A nanobody against a bacterial ThiS family protein, followed mutation by mutation

The target was a ThiS family protein from Bacteria, one of a family of small sulfur carriers with a ubiquitin-like fold. The chain studied may be only one domain of the full protein.

Target sequence: MPTVHFTSHLQAFVECPSVEVGPGALGAVLDEALSDNERLRTYIFDEQRRLRRHVMLFVDGHVVTDRVGLTDEVAAGSEVHVMQALSGG

The binder was a nanobody, a single antibody domain of 120 residues. Numbering runs sequentially along each chain as shown, not by an antibody scheme.

Starting binder sequence: DVQLVESGGGLVQPGGSLRLSCAASGDISSVEAYGWYRQAPGKQRELVATITSSGNTYYADSVKGRFTISRDNAKNTVYLQMNSLRPEDTAVYYCNAASLRDDGYLEEYWGQGTLVTVSS

Backbone model:
């Protein structure tokens, strides 16, 4: 099963444990990973369900460029990293 | 547009060290992440390390503990410190920048590459 990881910088604001979820399109993978953590969801997505500007996504270490459609395929065994891009600035 | 120029490659013995530099210029205010990739002859390009604008880092398992990505914002330069080099680290190393576009997509820019040879 793929694992979704959240960086330690996010942990300063909200509890964000790593989550094992089903494979599929990245958008669905993230929806499942955040299904029981609405506080974390609000740090990652805005009210229009768009990825917040300061959030970066990586699938197996490669940066996700389709931040709008979130169509990247996440396979069984993949690692998804959710990282904060902005540092105080 | 973003321009990336790598330097610092060369020939080094196994166990040695090199520091790669990537000077970034142009429209760099929208760059959200820099990365180092490498491509050995006959292989696909693979990610080595990534650093975000907030300083978050990721490393491929094959380089964890040996390589360190960092950046100097004053110089707009990204570094890859490579220690304990092995022959399998031999590759052309490419700098990458991911820039946030107005439509919300990221656009990637690539440098020309710098060759690292670890001679056994």
């Amino acid at each position: 099963m793929p694992t979704v990881h959240f960086t330690s910088h996010l942990q300063a604001f909200v509890e964000c444990p790593s989550v094992e979820v089903g494979p599929g399109a990245l958008g669905a993978v993230l929806d499942e990973a955040l299904s029981d953590n609405e506080r974390l969801r609000t740090y990652i997505f805005d009210e229009q369900r768009r990825l917040r500007r300061h959030v970066m996504l990586f699938v197996d270490g490669h940066v996700v460029t389709d931040r709008v459609g979130l169509t990247d395929e996440v396979a069984a065994g993949s690692e998804v990293h959710v990282m904060q891009a902005l540092s105080g600035g | 547009d973003v321009q990336l120029v790598e330097s610092g490659g060369g020939l080094v013995q196994p166990g040695g060290s090199l520091r790669l530099s990537c000077a970034a210029s142009g429209d760099i205010s929208s760059v959200e992440a820099y990365g180092w990739y490498r491509q050995a002859p006959g292989k696909q390009r693979e990610l080595v390390a990534t650093i975000t604008s907030s300083g978050n880092t990721y490393y491929a398992d094959s380089v964890k503990g040996r390589f360190t990505i960092s950046r100097d914002n004053a110089k707009n330069t990204v570094y890859l410190q490579m220690n304990s080099l092995r022959p399998e680290d031999t590759a052309v190393y490419y700098c990458n920048a991911a820039s946030l576009r107005d439509d919300g997509y990221l656009e990637e820019y690539w440098g020309q590459g710098t060759l690292v040879t670890v001679s056994s």

In the starting pose, CDR2 lay over a patch of the target made of F58, H81 and M83. Beside it, the binder's N56 hydrogen-bonded to the target's H9 and to the backbone of Q84, and S54 also reached the Q84 backbone. CDR3 ran along the target's T65 to V68 stretch, where L106 paired backbone to backbone with T65 and Y105 hydrogen-bonded to D66. In CDR1, E32 rested on M56, while the framework residues Y37 and L47 met H62 and G61. All of these structures, and every change in binding described below, were computed; nothing was measured.

The first mutation was Y58->K, in CDR2. In the baseline, Y58 lay against G61 and H81 of the target. Carrying Y58->K, the binder was predicted to bind far worse than the baseline, which stayed as it was. No reliable position emerged for K58, so its contacts are unknown. A likely reason is that a charged lysine is poorly suited to a site with F58 and M83 close by.

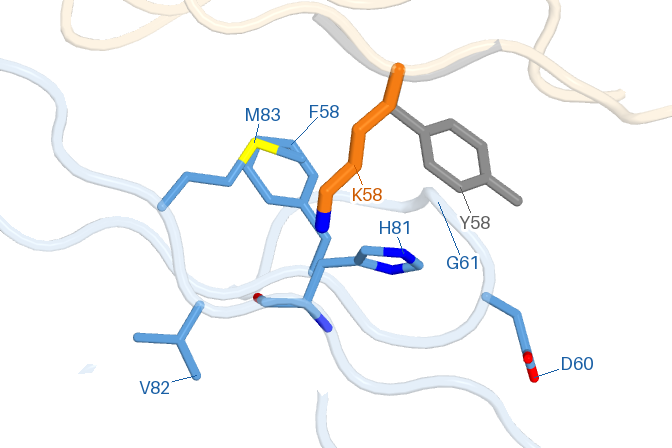
Close-up of Y58->K, laid onto the earlier design's pose, with the old side chain in gray, the new one in orange and target residues including F58, G61, H81 and M83 in blue. Each close-up shows one of several predicted models, with close polar atoms joined by dashes; a bond that most other predictions lack is treated as absent in the text.

Next came N56->R, also in CDR2. N56 touched the target's T7, H9 and M83, and hydrogen-bonded to H9 and to the backbone of Q84. Benchmarked against the baseline, the N56->R mutant ranked far lower for predicted binding. The pose of R56 could not be trusted. Arginine is longer than asparagine and carries a charge, so it probably could not take over the same compact set of contacts.

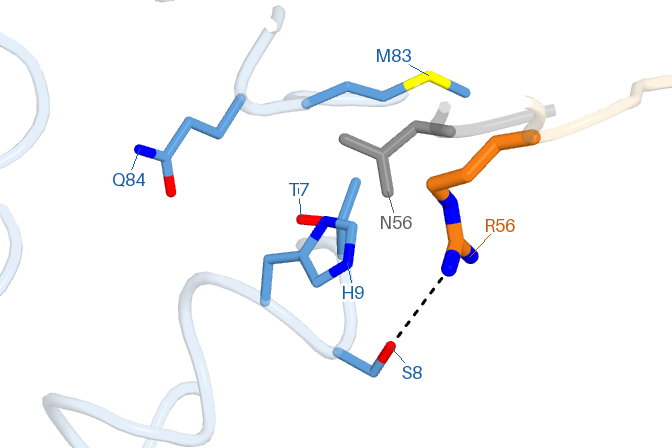
Close-up of N56->R with the target's T7, S8, H9, M83 and Q84.

The third mutant carried E108->Y, near the end of CDR3, where E108 leaned on the target's V63 and T65. Computed for E108->Y: weaker binding to the target, by a plain margin. The modelling gave no dependable contacts for Y108. The larger aromatic ring may simply have fitted less well than glutamate, though the structure cannot confirm it.

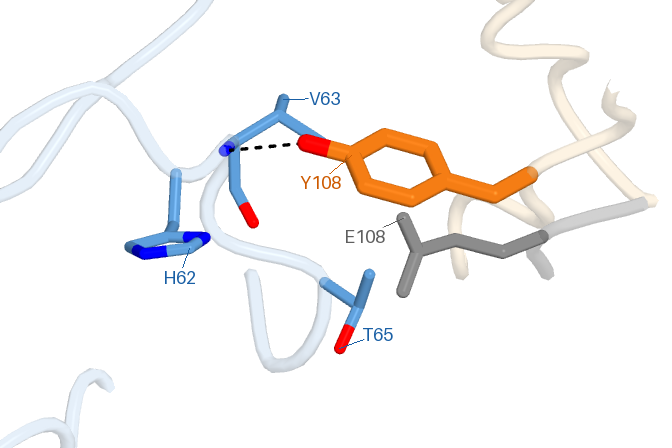
Close-up of E108->Y with the target's H62, V63 and T65.

Two mutations were then made together, S54->D in CDR2 and E108->R in CDR3. S54 hydrogen-bonded to the backbone of Q84 and touched A85 and L86, while E108 again sat against V63 and T65. Predicted binding to the target after this pair was greatly reduced. Neither new side chain had a trustworthy placement. Both mutations changed the charge at the interface, which may have hurt, but the pair does not show which one mattered more.

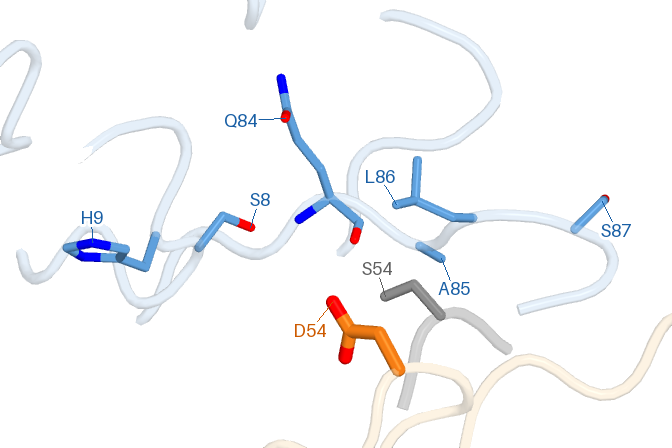
Close-up of S54->D with target residues including Q84, A85, L86 and S87.

T57->F tested a CDR2 residue at the margin of the interface, since T57 came only just within reach of the target's M83. The binder bearing T57->F was predicted to engage the target about as tightly as the baseline did, and the baseline was kept. F57 was no closer to M83 than the threonine had been. A side chain with so little contact probably has little influence, even when it becomes a large ring.

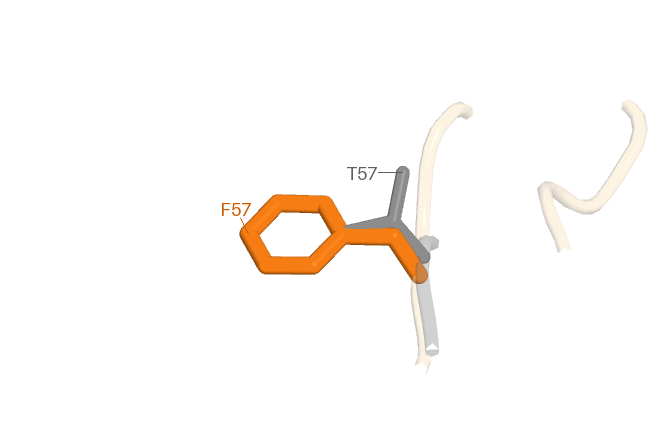
Close-up of T57->F, where no target residue is close enough to be drawn.

T50->W enlarged another CDR2 residue, one that rested directly on the target's F58. For T50->W, the prediction was essentially no change from the baseline. W50 kept F58 and added M83, and Y37 gained a hydrogen bond to the backbone of G61. Against that, Y37 no longer packed on H62, T52 left F58 and N56 left T7. The new contacts were probably offset by those lost around them.

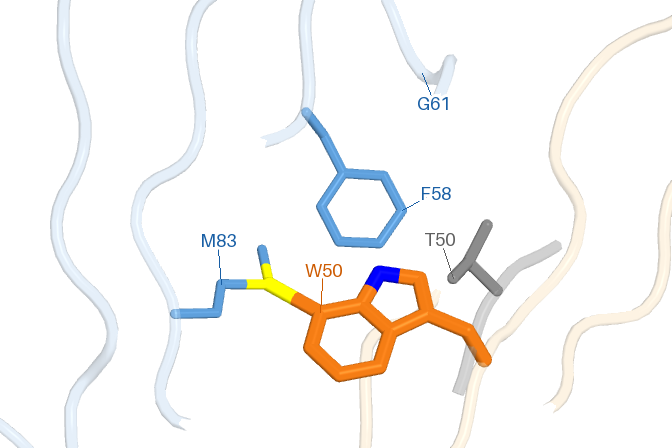
Close-up of T50->W with the target's F58, G61 and M83.

The next mutant returned to position 58 with Y58->L, again replacing the tyrosine that lay against G61 and H81. Carrying Y58->L, the binder was predicted to bind better than the baseline, so L58 was carried forward into the new baseline. L58 kept H81, gave up G61, and reached F58 and M83. Some neighboring contacts were lost, including that of T52 with F58. The likely gain is a nonpolar side chain resting on nonpolar target residues, which also fits the poor showing of lysine here.

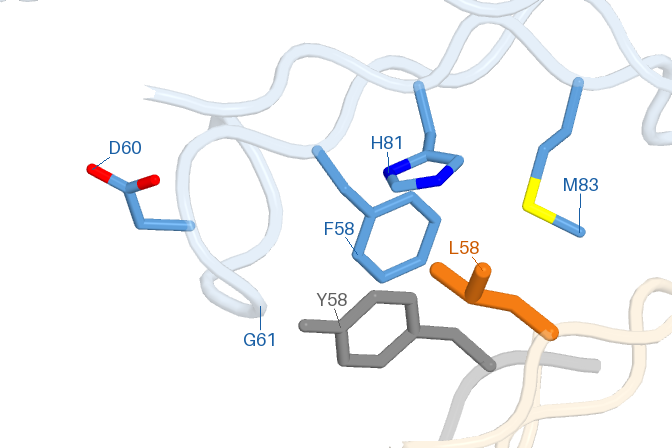
Close-up of Y58->L with target residues including F58, G61, H81 and M83.

With L58 in place, G104->Q was tried in CDR3. G104 had no side chain to offer, but its backbone hydrogen-bonded to the target's R67. Benchmarked against the baseline, the G104->Q mutant ranked about equally for predicted binding. Q104 paired backbone to backbone with R67 and touched V68, and the binder's E32 formed a salt bridge with R53. Meanwhile Y105 lost its hydrogen bond to D66 and its contact with V68. These exchanges seem to have roughly balanced.

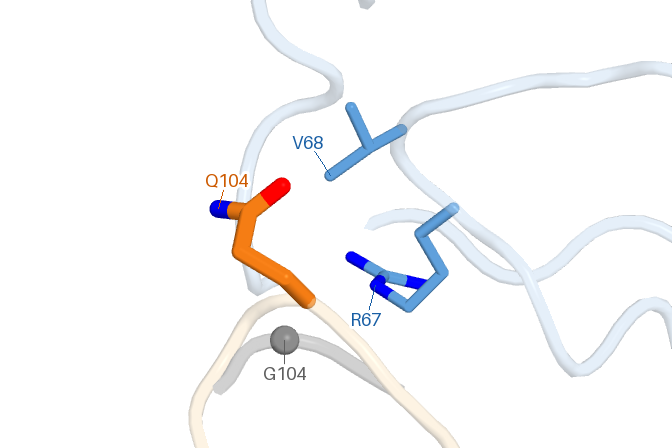
Close-up of G104->Q with the target's R67 and V68.

T50->F revisited position 50, where the threonine of the current baseline touched both F58 and M83. Computed for T50->F: binding to the target about unaltered. F50 stayed on F58 but left M83, and Y37 gained a hydrogen bond to the backbone of G61. As with tryptophan, a larger aromatic ring here was apparently tolerated without bringing a net advantage.

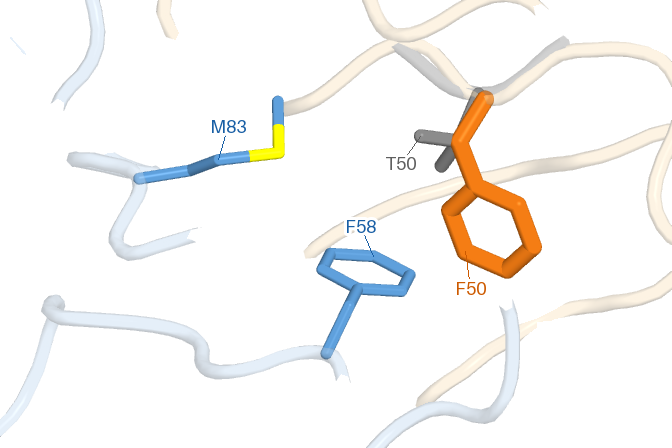
Close-up of T50->F with the target's F58 and M83.

E32->H in CDR1 and L106->M in CDR3 were introduced together. E32 touched the target's M56 and L86. L106 packed on T65 and R67 and paired with T65 through the backbone. Predicted binding to the target after both mutations improved, and both were carried forward. H32 hydrogen-bonded to the backbone of R53 and touched A85 and L86. M106 kept its partners and added M56 and V63, perhaps because methionine is long and flexible. The two mutations were not separated, so neither can claim the gain.

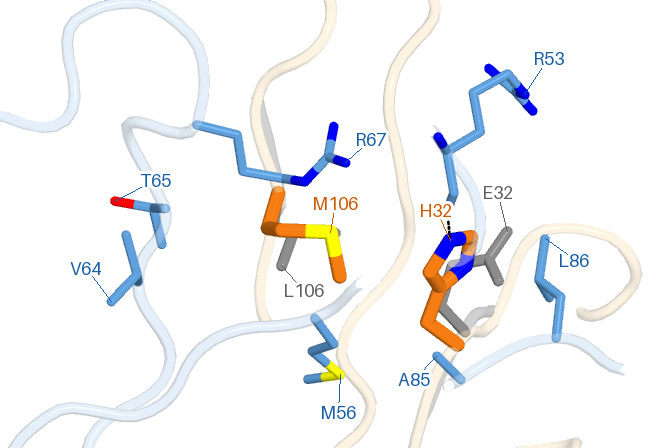
Close-up of L106->M and E32->H with target residues including R53, M56, T65, R67, A85 and L86.

The following mutant combined L58->F with G104->K. In the baseline, L58 covered F58, H81 and M83 of the target, and the backbone of G104 hydrogen-bonded to R67. The binder bearing this pair was predicted to engage the target less tightly than the baseline did. F58 of the binder lost the target's own F58, and Y105 lost its hydrogen bond to D66, although D103 gained a salt bridge with R53. K104 also brought a positive charge beside R67, a plausible source of repulsion, but the share of each mutation is unresolved.

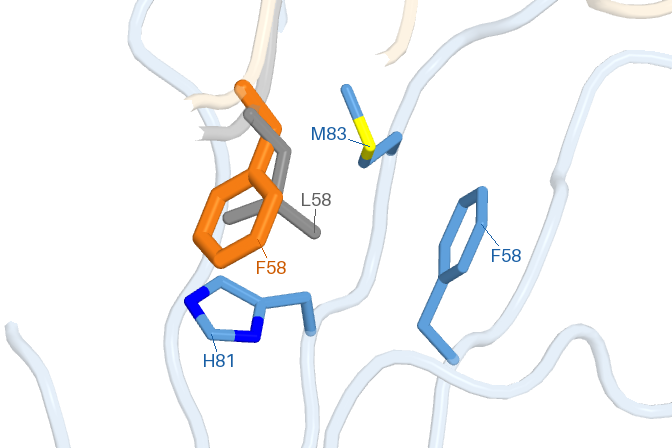
Close-up of L58->F with the target's F58, H81 and M83.

A98->R and D103->S were both in CDR3. A98 packed on the target's V63, while D103 sat at the edge of the interface, just grazing V68. For the pair, the prediction was a large regression from the baseline. Neither R98 nor S103 could be placed with confidence. Putting a long, charged arginine where a small alanine met a valine is the likelier problem, but the two mutations were never tested apart.

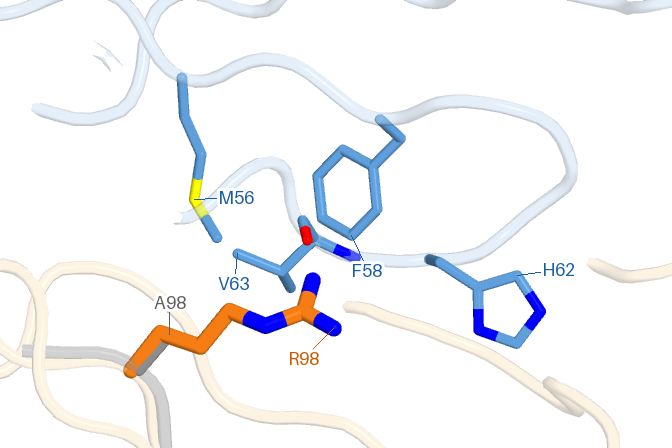
Close-up of A98->R, laid onto the earlier design's pose, with the target's M56, F58, H62 and V63.

A33->I concerned a small CDR1 residue that packed on the target's M56. Carrying A33->I, the binder was predicted to bind far worse than the baseline. The placement of I33 was too uncertain to read. Isoleucine is as nonpolar as alanine but bulkier, so lack of room is a more likely explanation than a clash of polarity.

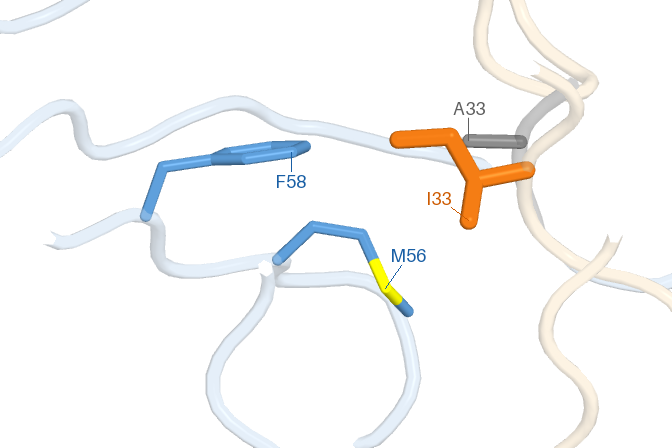
Close-up of A33->I with the target's M56 and F58.

T57->I returned to the marginal CDR2 position, where T57 still made only a faint approach to M83. Benchmarked against the baseline, the T57->I mutant ranked about equally for predicted binding. I57 was just as distant, and the one recorded change nearby was that L58 lost its contact with the target's F58. Like phenylalanine before it, isoleucine probably sat too far out to matter much.

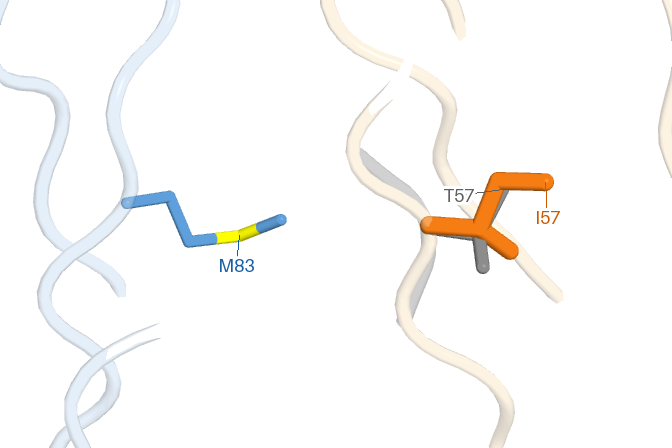
Close-up of T57->I with the target's M83.

M106->W replaced the CDR3 methionine that packed on M56, V63, T65 and R67 while pairing with T65 through the backbone. Computed for M106->W: much weaker binding to the target. W106 kept the backbone pairing and most of its partners, and touched A85, but lost V63. H32 lost both its hydrogen bond to the R53 backbone and its contact with A85, and N56 left T7. The bulk of tryptophan probably disturbed its surroundings more than its own contacts could repay.

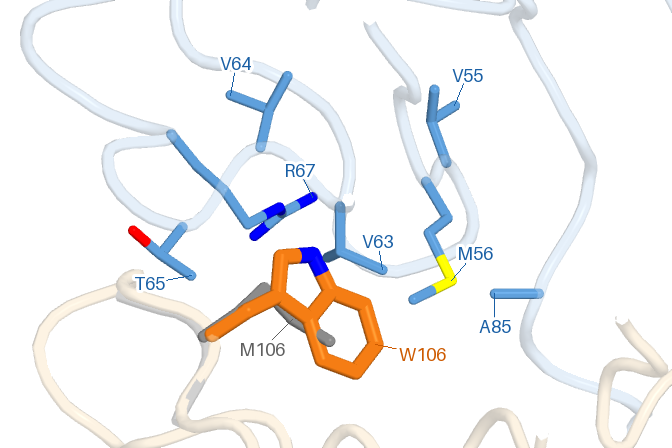
Close-up of M106->W with target residues including M56, V63, T65, R67 and A85.

L100->F was made in CDR3, where L100 packed on the target's R53 and R67. Predicted binding to the target after L100->F was reduced by a plain margin. F100 nevertheless touched the same two arginines, and no other contact was seen to change. The contacts therefore do not explain the loss; a poorer fit of the rigid ring is possible, but no more than that.

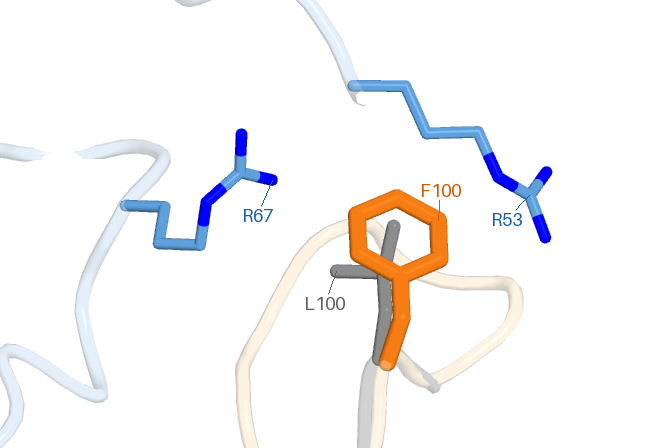
Close-up of L100->F with the target's R53 and R67.

L58->K and E108->M were then combined. L58 packed on F58, H81 and M83 of the target, and E108 on V63. The binder bearing both mutations was predicted to engage the target far less tightly than the baseline did. Neither K58 nor M108 had a dependable pose. Lysine at 58 had already done badly by itself, so its charge beside nonpolar residues is a reasonable suspect, while the effect of M108 remains unknown.

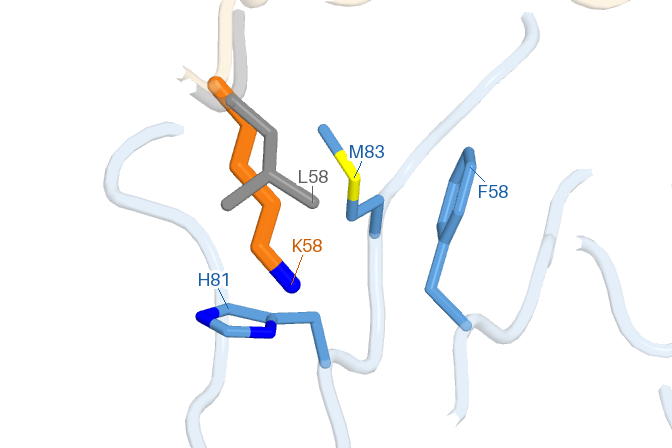
Close-up of L58->K, laid onto the earlier design's pose, with the target's F58, H81 and M83.

N56->F replaced the asparagine that touched T7 and H9 and hydrogen-bonded to H9 and to the backbone of Q84. For N56->F, the prediction was a large regression from the baseline. F56 had no reliable position. Phenylalanine's side chain cannot form asparagine's hydrogen bonds, which probably accounts for much of the loss, and arginine's failure in the same place suggests that polarity alone is not enough.

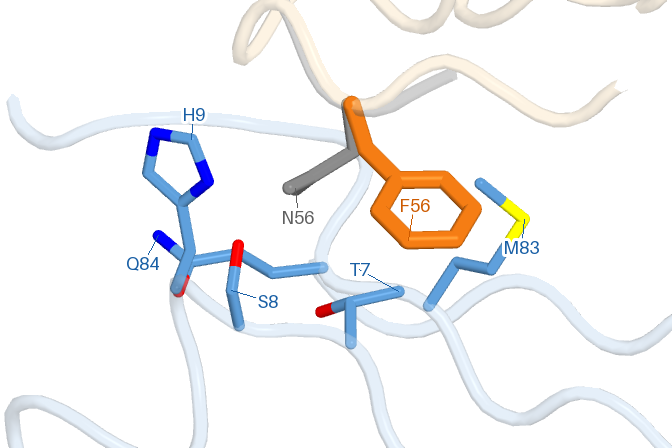
Close-up of N56->F, laid onto the earlier design's pose, with the target's T7, S8, H9, M83 and Q84.

The best design overall was therefore the baseline carrying Y58->L, E32->H and L106->M. It was predicted to bind far better than the starting nanobody, with moderate confidence in the modelled interface.

Final binder sequence: DVQLVESGGGLVQPGGSLRLSCAASGDISSVHAYGWYRQAPGKQRELVATITSSGNTLYADSVKGRFTISRDNAKNTVYLQMNSLRPEDTAVYYCNAASLRDDGYMEEYWGQGTLVTVSS

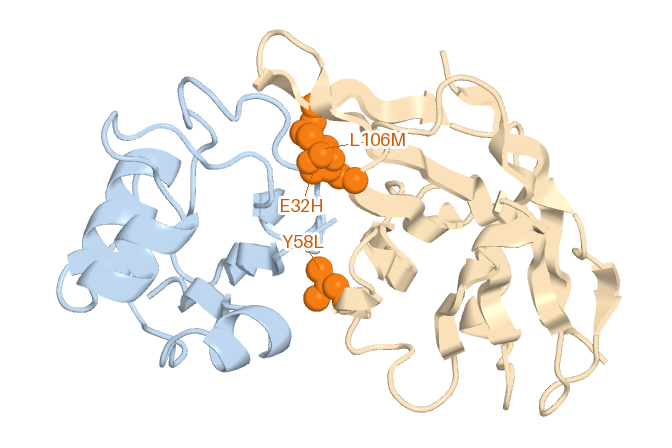
The whole final complex, with the target in pale blue, the binder in pale orange and the side chains that differ from the start as orange spheres.

What this target wants, as far as the predictions go, is a nonpolar center framed by well-placed polar contacts. At position 58, facing the target's F58, H81 and M83, they favor leucine over tyrosine and speak strongly against lysine; phenylalanine remains doubtful, having been tried only alongside G104->K. At position 56 they favor asparagine, compact and able to hydrogen-bond with H9 and the Q84 backbone, over either arginine or phenylalanine.

At position 106, a flexible nonpolar side chain against M56, V63, T65 and R67 looks best. Methionine arrived together with H32, so the benefit of each is unproven, but tryptophan at 106 was clearly disfavored. Position 33, against M56, appears to need a small residue, and position 98, against V63, probably does too, though A98->R was tested only with D103->S. Leucine is preferred to phenylalanine at 100, beside R53 and R67. Glutamate is worth keeping at 108: tyrosine was predicted worse alone, and arginine and methionine appeared only in pairs that did badly. S54, with its link to the Q84 backbone, is also best left alone, although its one replacement was never isolated.

Other positions offer more freedom. Position 57 accepted phenylalanine or isoleucine, position 50 accepted tryptophan or phenylalanine, and position 104 accepted glutamine, all with little predicted effect. The main things to avoid are charge placed against the nonpolar patch, bulk where a small residue already fits, and the loss of asparagine's hydrogen bonds at 56.